# Substitutions in an antibody Fv against a sigma factor domain

The target is an RNA polymerase sigma factor 70 region 4 type 2 domain-containing protein from Acidobacteriota.

Target sequence: MDRLEKVALLKKGLSRLSPELREAVILRDIEELSYQEIGNILRIPDGTVKSRINRGRVELAKYLQKYRPFTHGFSA

Starting Fv, numbered sequentially along each chain: VH: EVQLVQSGAEVKKPGESLKISCKGSGYNIAESYVGWVRQMPGEGLEWLGIIYADYSLIKYSPSFQGQVTISVDKSINTAYLHWSSLKASDTAMYFCARYPGFRKKEKKGEKEKYPWGQGTLVTVSS VL: EIQMTQSPSTLSASVGDRVTITCRASQSFSKFLAWYQQKPGKAPKLLIYKASILQSGVPSRFSASGSGTEFTLTISGLQPDDFATYYCQQYGAFPSAFGQGTKVEIK

Co-folded model of the target and the binder:
């Protein structure tokens, strides 16, 4: 899977998240903001920020796992 | 050159809808934040909302939630502002702008530009 | 919502003067604050973002600082091109908000 396909898959995975999980993951993992900065931007408590990021990452990982190029023993 | 070019002035009646376009050139509009702002005659700037199209992030001003829709058509590199039912008090200059976002560091060796569109005057009168 | 209040509303100055414009927030937020210059009939132009970072192509006589609830824009050695209206914008909390503007006029 080339770089453009991986980026497109990531963006598609992000678009499948609920808006609240999506924005938290984007601000954390794309914009590289601290939990406090994200809490200030979204006007939510730190605990809620941490929870949304964790849940969003878990859901995104499940989606991306379905599209990993695993064919039993295939290497390219 | 990085530019945003908006659609031309419009004259509307109360109750009509509005669709303003904001075409980007020199960069991919979906890869950054696009914001919408209005300015009523003789007044200051009023934030309407923001979109980061590549990541499907959209936020609206609560004052205009339900009246305004912001979107991007990536195939023609164009952002849109839709207004569902205009009032005379919606008479204003409407701007799109590229916002710098929140990233803590910029790409090495590149200078990002954050232009505004030239504005679209919308007059709403009977 | 974090509201922004600019002072002064109007400022009279001469070429060569040092001018300072203040923007105060109703509550503290991150350093995501921008300053814009607007001339009559024109779109605003970004001068400074993240409270202190000068936009490319903006003259070095413009500078800015601040954190928490108080932010300042300074023009050192005012030039004829600097007579305009200046706005701050906080983008460190949704919804974003602008100050009401400061008009810098020739004395």
């Amino acid at each position: 899977m080339d770089r453009l396909e991986k980026v497109a898959l990531l963006k598609k995975g992000l678009s499948r998240l609920s808006p609240e999980l999506r924005e938290a993951v984007i601000l954390r993992d794309i914009e590289e903001l601290s939990y406090q900065e994200i809490g200030n931007i979204l006007r939510i408590p730190d605990g809620t920020v941490k929870s949304r990021i964790n849940r969003g990452r878990v859901e995104l990982a499940k989606y991306l796992q379905k599209y990993r190029p695993f064919t039993h023993g295939f290497s390219a | 050159e990085v530019q945003l070019v908006q659609s031309g002035a419009e004259v509307k009646k109360p109750g009509e809808s509005l669709k303003i376009s904001c075409k980007g050139s020199g960069y991919n509009i979906a890869e950054s934040y696009v914001g919408w702002v209005r300015q009523m005659p003789g007044e200051g700037l009023e934030w309407l909302g923001i979109i980061y199209a590549d990541y499907s992030l959209i936020k609206y001003s609560p004052s205009f939630q339900g009246q305004v829709t912001i979107s991007v058509d990536k195939s023609i590199n164009t952002a849109y502002l839709h207004w569902s039912s205009l009032k005379a008090s919606d008479t204003a200059m409407y701007f799109c702008a590229r916002y710098p976002g929140f990233r803590k560091k910029e790409k090495k060796g590149e200078k990002e530009k954050y232009p505004w569109g030239q504005g679209t005057l919308v007059t709403v009168s009977s | 919502e974090i509201q922004m209040t600019q002072s002064p509303s109007t400022l009279s100055a001469s070429v060569g003067d040092r001018v300072t414009i203040t923007c105060r927030a109703s509550q503290s937020f991150s350093k995501f604050l921008a300053w814009y210059q607007q001339k009559p009939g024109k779109a605003p132009k970004l001068l400074i973002y993240k409270a202190s970072i000068l936009q490319s192509g903006v003259p070095s006589r413009f500078s800015a600082s601040g954190s928490g609830t108080e932010f300042t824009l300074t023009i050192s050695g005012l030039q004829p091109d600097d007579f305009a209206t200046y706005y701050c914008q906080q983008y460190g909390a949704f919804p974003s908000a602008f100050g009401q503007g400061t008009k810098v006029e020739i004395k």

All structures and outcomes described here are predictions from a structural model, and none has been verified by measurement.

## VH Tyr55 to Leu

VH Tyr55, in CDR-H2, lies against target Lys11, Leu14, Ile26 and Ile30. With Leu here, predicted binding rises, and the mutant becomes the best design so far. Leu keeps only the two isoleucines, while VH Ser56 gains contact with target Ser15. A compact aliphatic side chain may fit this hydrophobic helical surface more comfortably than a ring.

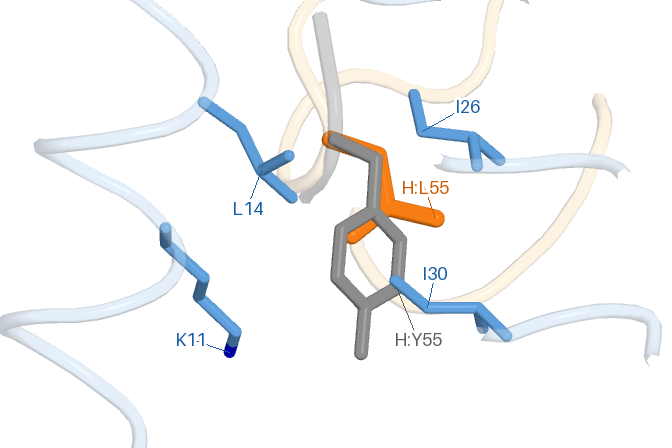
VH Tyr55 to Leu beside target Lys11, Leu14, Ile26 and Ile30, with the old side chain gray, the new one orange and target residues blue. In every panel, a dashed line is a polar contact in that particular model; a bond that most other predictions lack is treated as absent in the text.

## VH Gly101 to Ser

VH Gly101, in CDR-H3, grazes target Glu31. The binder bearing Ser is predicted to hold the target about as well as the best design so far, and Gly stays. Ser is just as peripheral, so its hydroxyl seems to add little.

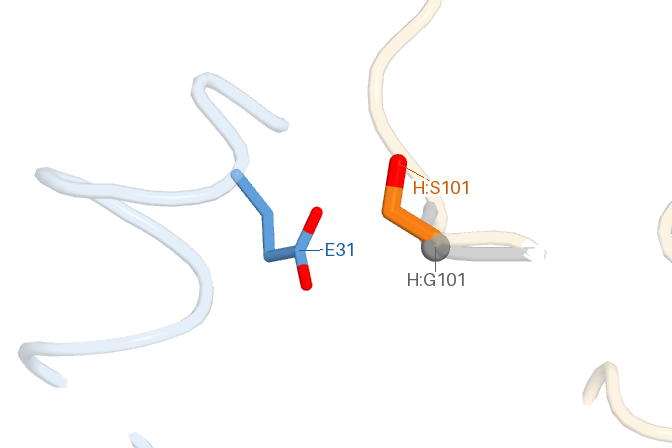
VH Gly101 to Ser near target Glu31.

## VL Ala93 to Asn and VL Phe94 to Val

In CDR-L3, Ala93 brushes target Asn40, Ile41 and Arg43, while Phe94 covers Ile41 and Leu42 and forms a backbone hydrogen bond with Ile41. This mutant's modelled grip is far looser, and it is discarded. Asn bonds to the backbone of target Asn40 and meets Arg43; Val keeps the Ile41 interactions but loses Leu42. Reduced hydrophobic cover may be responsible, though neither substitution is tested alone.

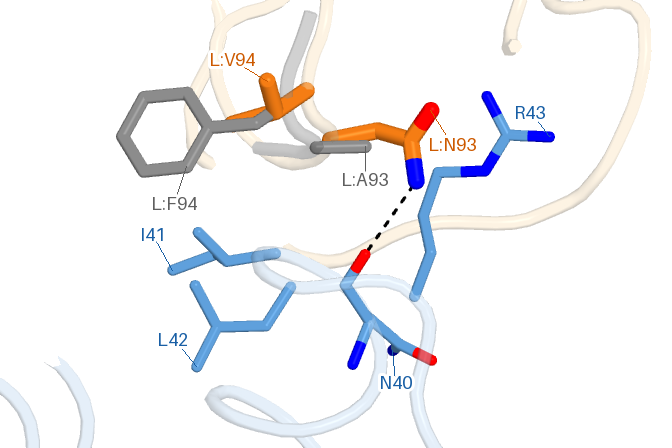
VL Ala93 to Asn and Phe94 to Val with target Asn40, Ile41, Leu42 and Arg43.

## VH Ser56 to Glu

VH Ser56 touches target Ser15 and Arg22, with a backbone hydrogen bond to the latter. If tested, the Glu mutant is expected to fall behind the best design so far, so Ser remains. The contacts are unchanged and do not explain the decline; no salt bridge to Arg22 appears.

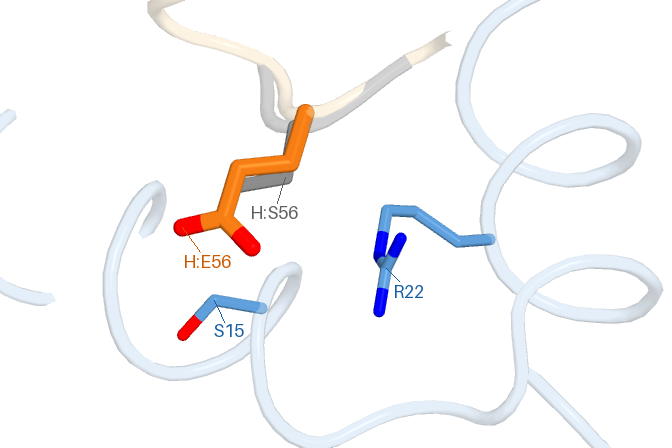
VH Ser56 to Glu beside target Ser15 and Arg22.

## VH Leu55 to Phe

VH Leu55 rests on target Ile26 and Ile30. Introducing Phe brings a predicted decline in binding, and Leu is retained. The ring reaches target Lys11 and Leu14 as well, much as Tyr did. Since both rings trail Leu, their shape or bulk is a likelier problem than the tyrosine hydroxyl.

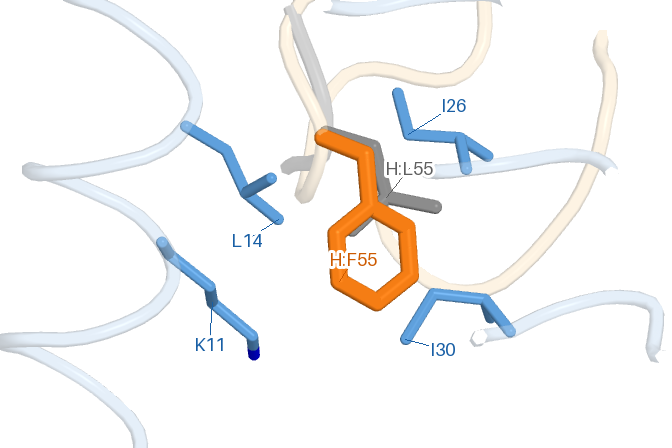
VH Leu55 to Phe among target Lys11, Leu14, Ile26 and Ile30.

## VH Leu57 to Arg

VH Leu57, in CDR-H2, contacts target Glu23 and Ile26. Given Arg, computed binding drops sharply, and the substitution is rejected. Arg keeps both contacts and adds a salt bridge to Glu23, but VH Tyr33 loses its packing against target Glu31, and VL Phe94 its packing against Ile41 and Leu42. A long, charged side chain on this partly hydrophobic site may shift the whole Fv, costing more than the bridge repays.

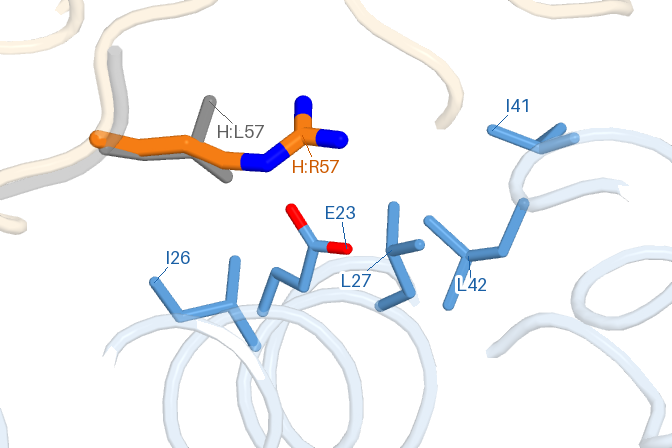
VH Leu57 to Arg with target Glu23, Ile26, Leu27, Ile41 and Leu42.

## VH Tyr33 to Leu and VH Leu55 to Glu

VH Tyr33, in CDR-H1, lies against target Glu31 and hydrogen-bonds to it, while VH Leu55 covers Ile26 and Ile30. The binder bearing both substitutions is predicted to bind far worse than the best design so far, which stands.

Leu33 makes no steady contact, and Glu55 only skims target Arg22. VH Asp54 loses its salt bridge and packing with target Lys11, and VH Ser56 leaves Ser15, although VH Leu57 gains Leu27. Removing a hydrogen bond and placing a charge at a hydrophobic patch could each do harm, and their shares cannot be separated.

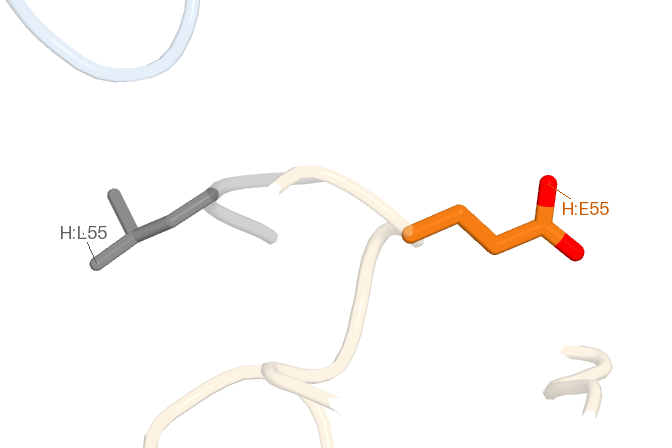
VH Leu55 to Glu, with the old binder laid onto the new pose and no target residue close enough to draw.

## VH Phe102 to Leu

VH Phe102, in CDR-H3, sits among target Leu27, Glu31, Leu33 and Ile41 and makes a backbone hydrogen bond to Glu31. The Leu mutant's predicted hold is much weaker, so it is set aside. Only the packing against Glu31 survives. Leu is probably too small to span the three hydrophobic residues.

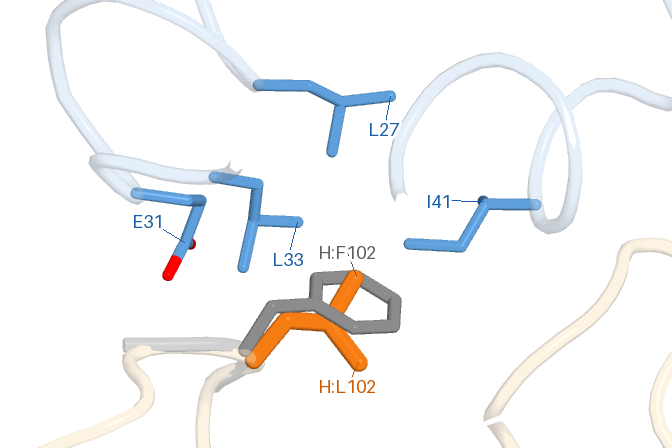
VH Phe102 to Leu with target Leu27, Glu31, Leu33 and Ile41.

## VH Phe102 to Trp

This substitution replaces the same ring between target Leu27, Glu31, Leu33 and Ile41. The Trp mutant is expected to come out ahead, and it becomes the best design so far. Trp preserves all of Phe's interactions, and VL Gly92 gains a backbone hydrogen bond with target Ile41. The order of Leu, Phe and Trp suggests that this site rewards a broad aromatic surface.

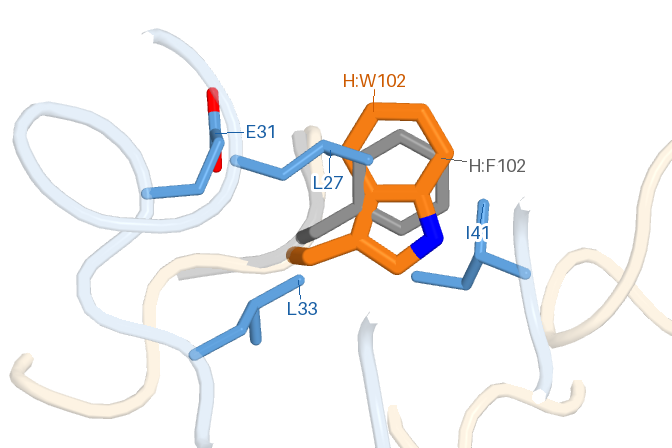
VH Phe102 to Trp with target Leu27, Glu31, Leu33 and Ile41.

## VH Glu106 to Leu

VH Glu106, in CDR-H3, has no steady contact with the target. Introducing Leu gives essentially no shift in predicted binding, and Glu is kept. Leu does not engage the target either, which probably explains the indifference.

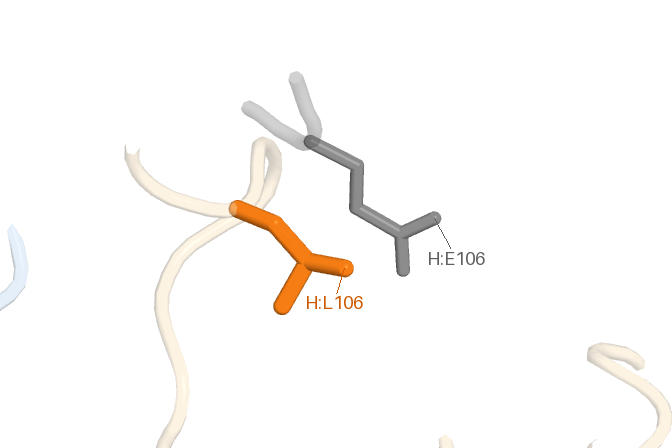
VH Glu106 to Leu, with no target residue close enough to draw.

## VH Leu55 to Tyr and VL Tyr91 to Asn

In the current model, VH Leu55 touches target Ile26, and VL Tyr91, in CDR-L3, makes no steady contact. With both substitutions, predicted binding falls steeply, and neither is adopted. Tyr55 again reaches target Lys11, Leu14, Ile26 and Ile30, while Asn91 grazes Ile41. These added contacts do not account for the loss.

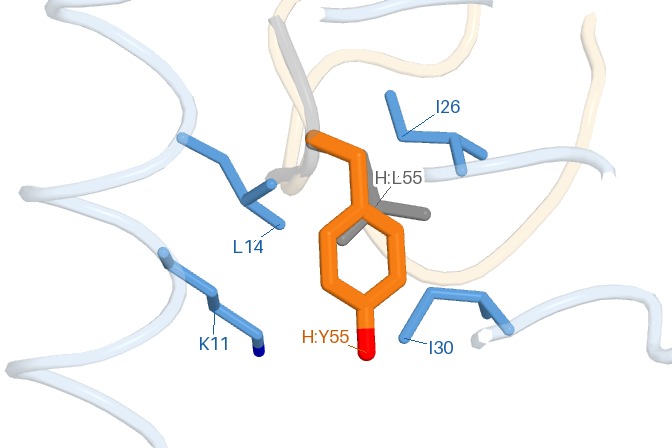
VH Leu55 to Tyr with target Lys11, Leu14, Ile26 and Ile30.

## VH Leu55 to Tyr

Here VH Leu55, the neighbour of target Ile26, is replaced alone. The binder bearing Tyr is predicted to bind less well than the best design so far, so Leu stays. Tyr makes the same contacts as in the preceding mutant, while VH Arg103 loses its packing against target Glu31 and VL Gln27 its hydrogen bond to Arg43. The ring may disturb how the Fv sits. The milder decline implies that VL Tyr91 to Asn carried its own cost, perhaps by removing support within the Fv.

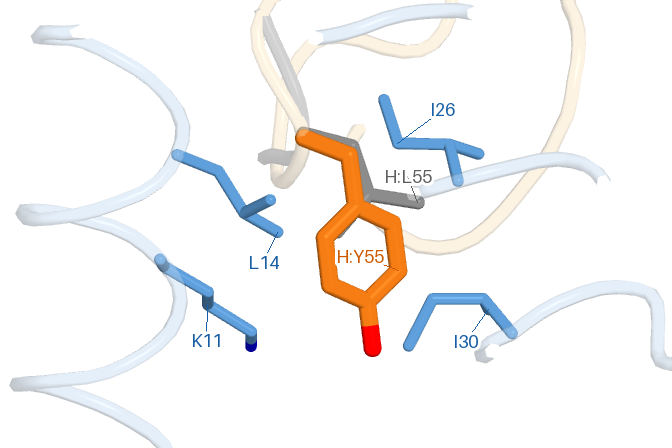
VH Leu55 to Tyr beside target Lys11, Leu14, Ile26 and Ile30.

## VH Leu57 to Phe and VH Tyr99 to Glu

VH Leu57 contacts target Glu23 and Ile26, whereas VH Tyr99, in CDR-H3, has no steady partner on the target. This mutant's modelled grip is tighter, and both substitutions enter the best design so far. Phe extends to target Leu27, VH Lys59 gains packing against Glu23, and Glu99 remains out of contact. Wider hydrophobic cover from Phe is a plausible cause, but an indirect effect of Glu99 cannot be excluded.

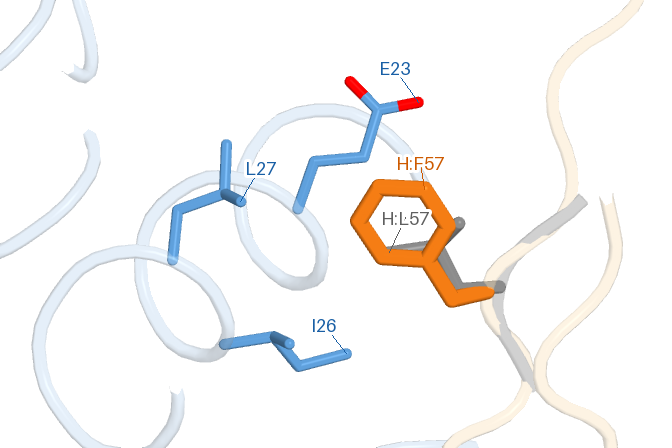
VH Leu57 to Phe with target Glu23, Ile26 and Leu27.

## VH Leu55 to Val and VL Lys31 to Arg

VH Leu55 now lies on target Ile26 and Ile30, and VL Lys31, in CDR-L1, makes no steady contact. If tested, this mutant is expected to trail the best design so far, and it is not carried forward. Val keeps Ile26 but trades Ile30 for Leu14, while Arg31 stays off the target. The shorter side chain may fit less well, though the pairing leaves this uncertain.

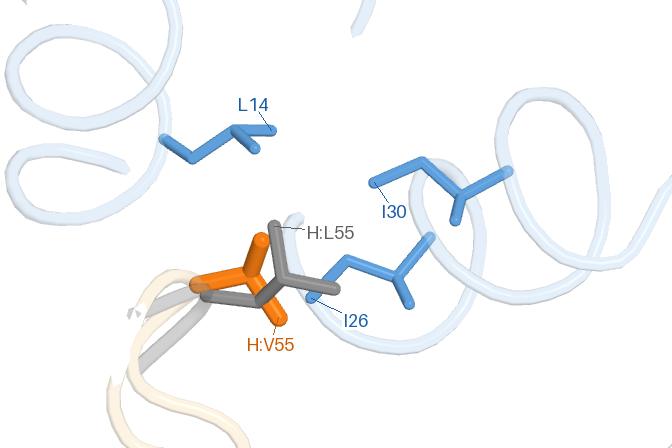
VH Leu55 to Val with target Leu14, Ile26 and Ile30.

## VL Ser30 to Gly

VL Ser30, in CDR-L1, lightly touches target Glu37 and Asn40. Introducing Gly leaves predicted binding about level, and Ser is retained. Gly brushes only Asn40, suggesting that the Glu37 contact contributes little.

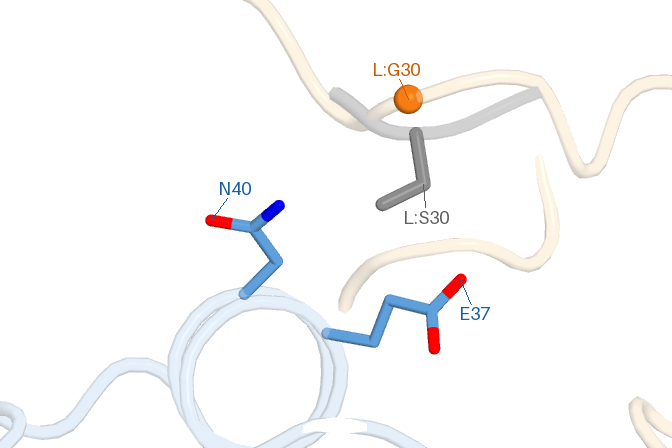
VL Ser30 to Gly near target Glu37 and Asn40.

## VH Tyr33 to Phe and VL Phe94 to Trp

VH Tyr33 contacts and hydrogen-bonds to target Glu31, while VL Phe94 covers Ile41 and Leu42 and bonds to the Ile41 backbone. Given both substitutions, predicted binding drops, and the pair is rejected. Trp94 retains the interactions of Phe, but Phe33 keeps its packing without the hydrogen bond. VH Arg103 gains target Ile30, and VH Lys59 loses its packing against Glu23. The missing hydroxyl is a likely culprit, although the bulk of Trp may contribute.

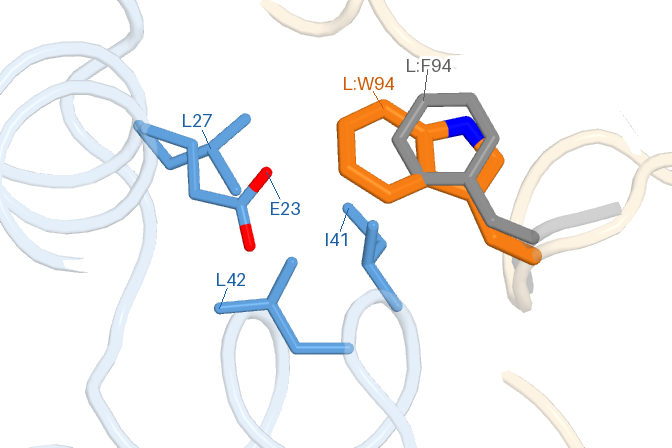
VL Phe94 to Trp with target Glu23, Leu27, Ile41 and Leu42.

## What the target wants from a binder

The best design overall carries VH Tyr55 to Leu, Leu57 to Phe, Tyr99 to Glu and Phe102 to Trp. It is predicted to bind far better than the starting Fv, with a confidently modelled interface.

Final sequence: VH: EVQLVQSGAEVKKPGESLKISCKGSGYNIAESYVGWVRQMPGEGLEWLGIIYADLSFIKYSPSFQGQVTISVDKSINTAYLHWSSLKASDTAMYFCAREPGWRKKEKKGEKEKYPWGQGTLVTVSS VL: EIQMTQSPSTLSASVGDRVTITCRASQSFSKFLAWYQQKPGKAPKLLIYKASILQSGVPSRFSASGSGTEFTLTISGLQPDDFATYYCQQYGAFPSAFGQGTKVEIK

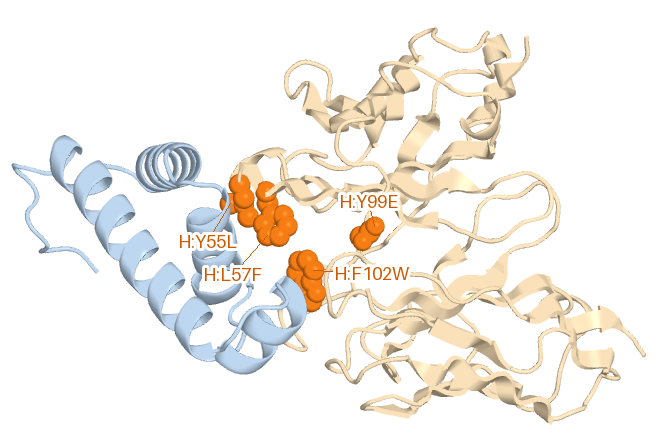
The final complex, with the target pale blue, the binder pale orange and side chains that differ from the start as orange spheres.

The predictions favor hydrophobic side chains sized to each site. VH position 102 does best with a large aromatic, Trp, against target Leu27, Leu33 and Ile41. VH position 55 prefers Leu on target Ile26 and Ile30. Phe suits VH position 57 beside target Glu23, Ile26 and Leu27, with the caveat that it arrives together with Glu99. Phe also remains the choice at VL position 94, over target Ile41 and Leu42, although its alternatives appear only in pairs.

The favored design also keeps its polar partners: VH Tyr33 hydrogen-bonds to target Glu31, and VH Asp54, Lys59 and Arg103 form salt bridges with target Lys11, Glu23 and Glu32, respectively. The predictions argue against rings at VH 55, Glu at VH 56, Arg at VH 57 and shrinking VH 102 to Leu. Less directly, they discourage Val or Glu at VH 55, losing the VH Tyr33 hydroxyl and replacing VL Tyr91 with Asn. Additional contacts, even a salt bridge, do not ensure better predicted binding.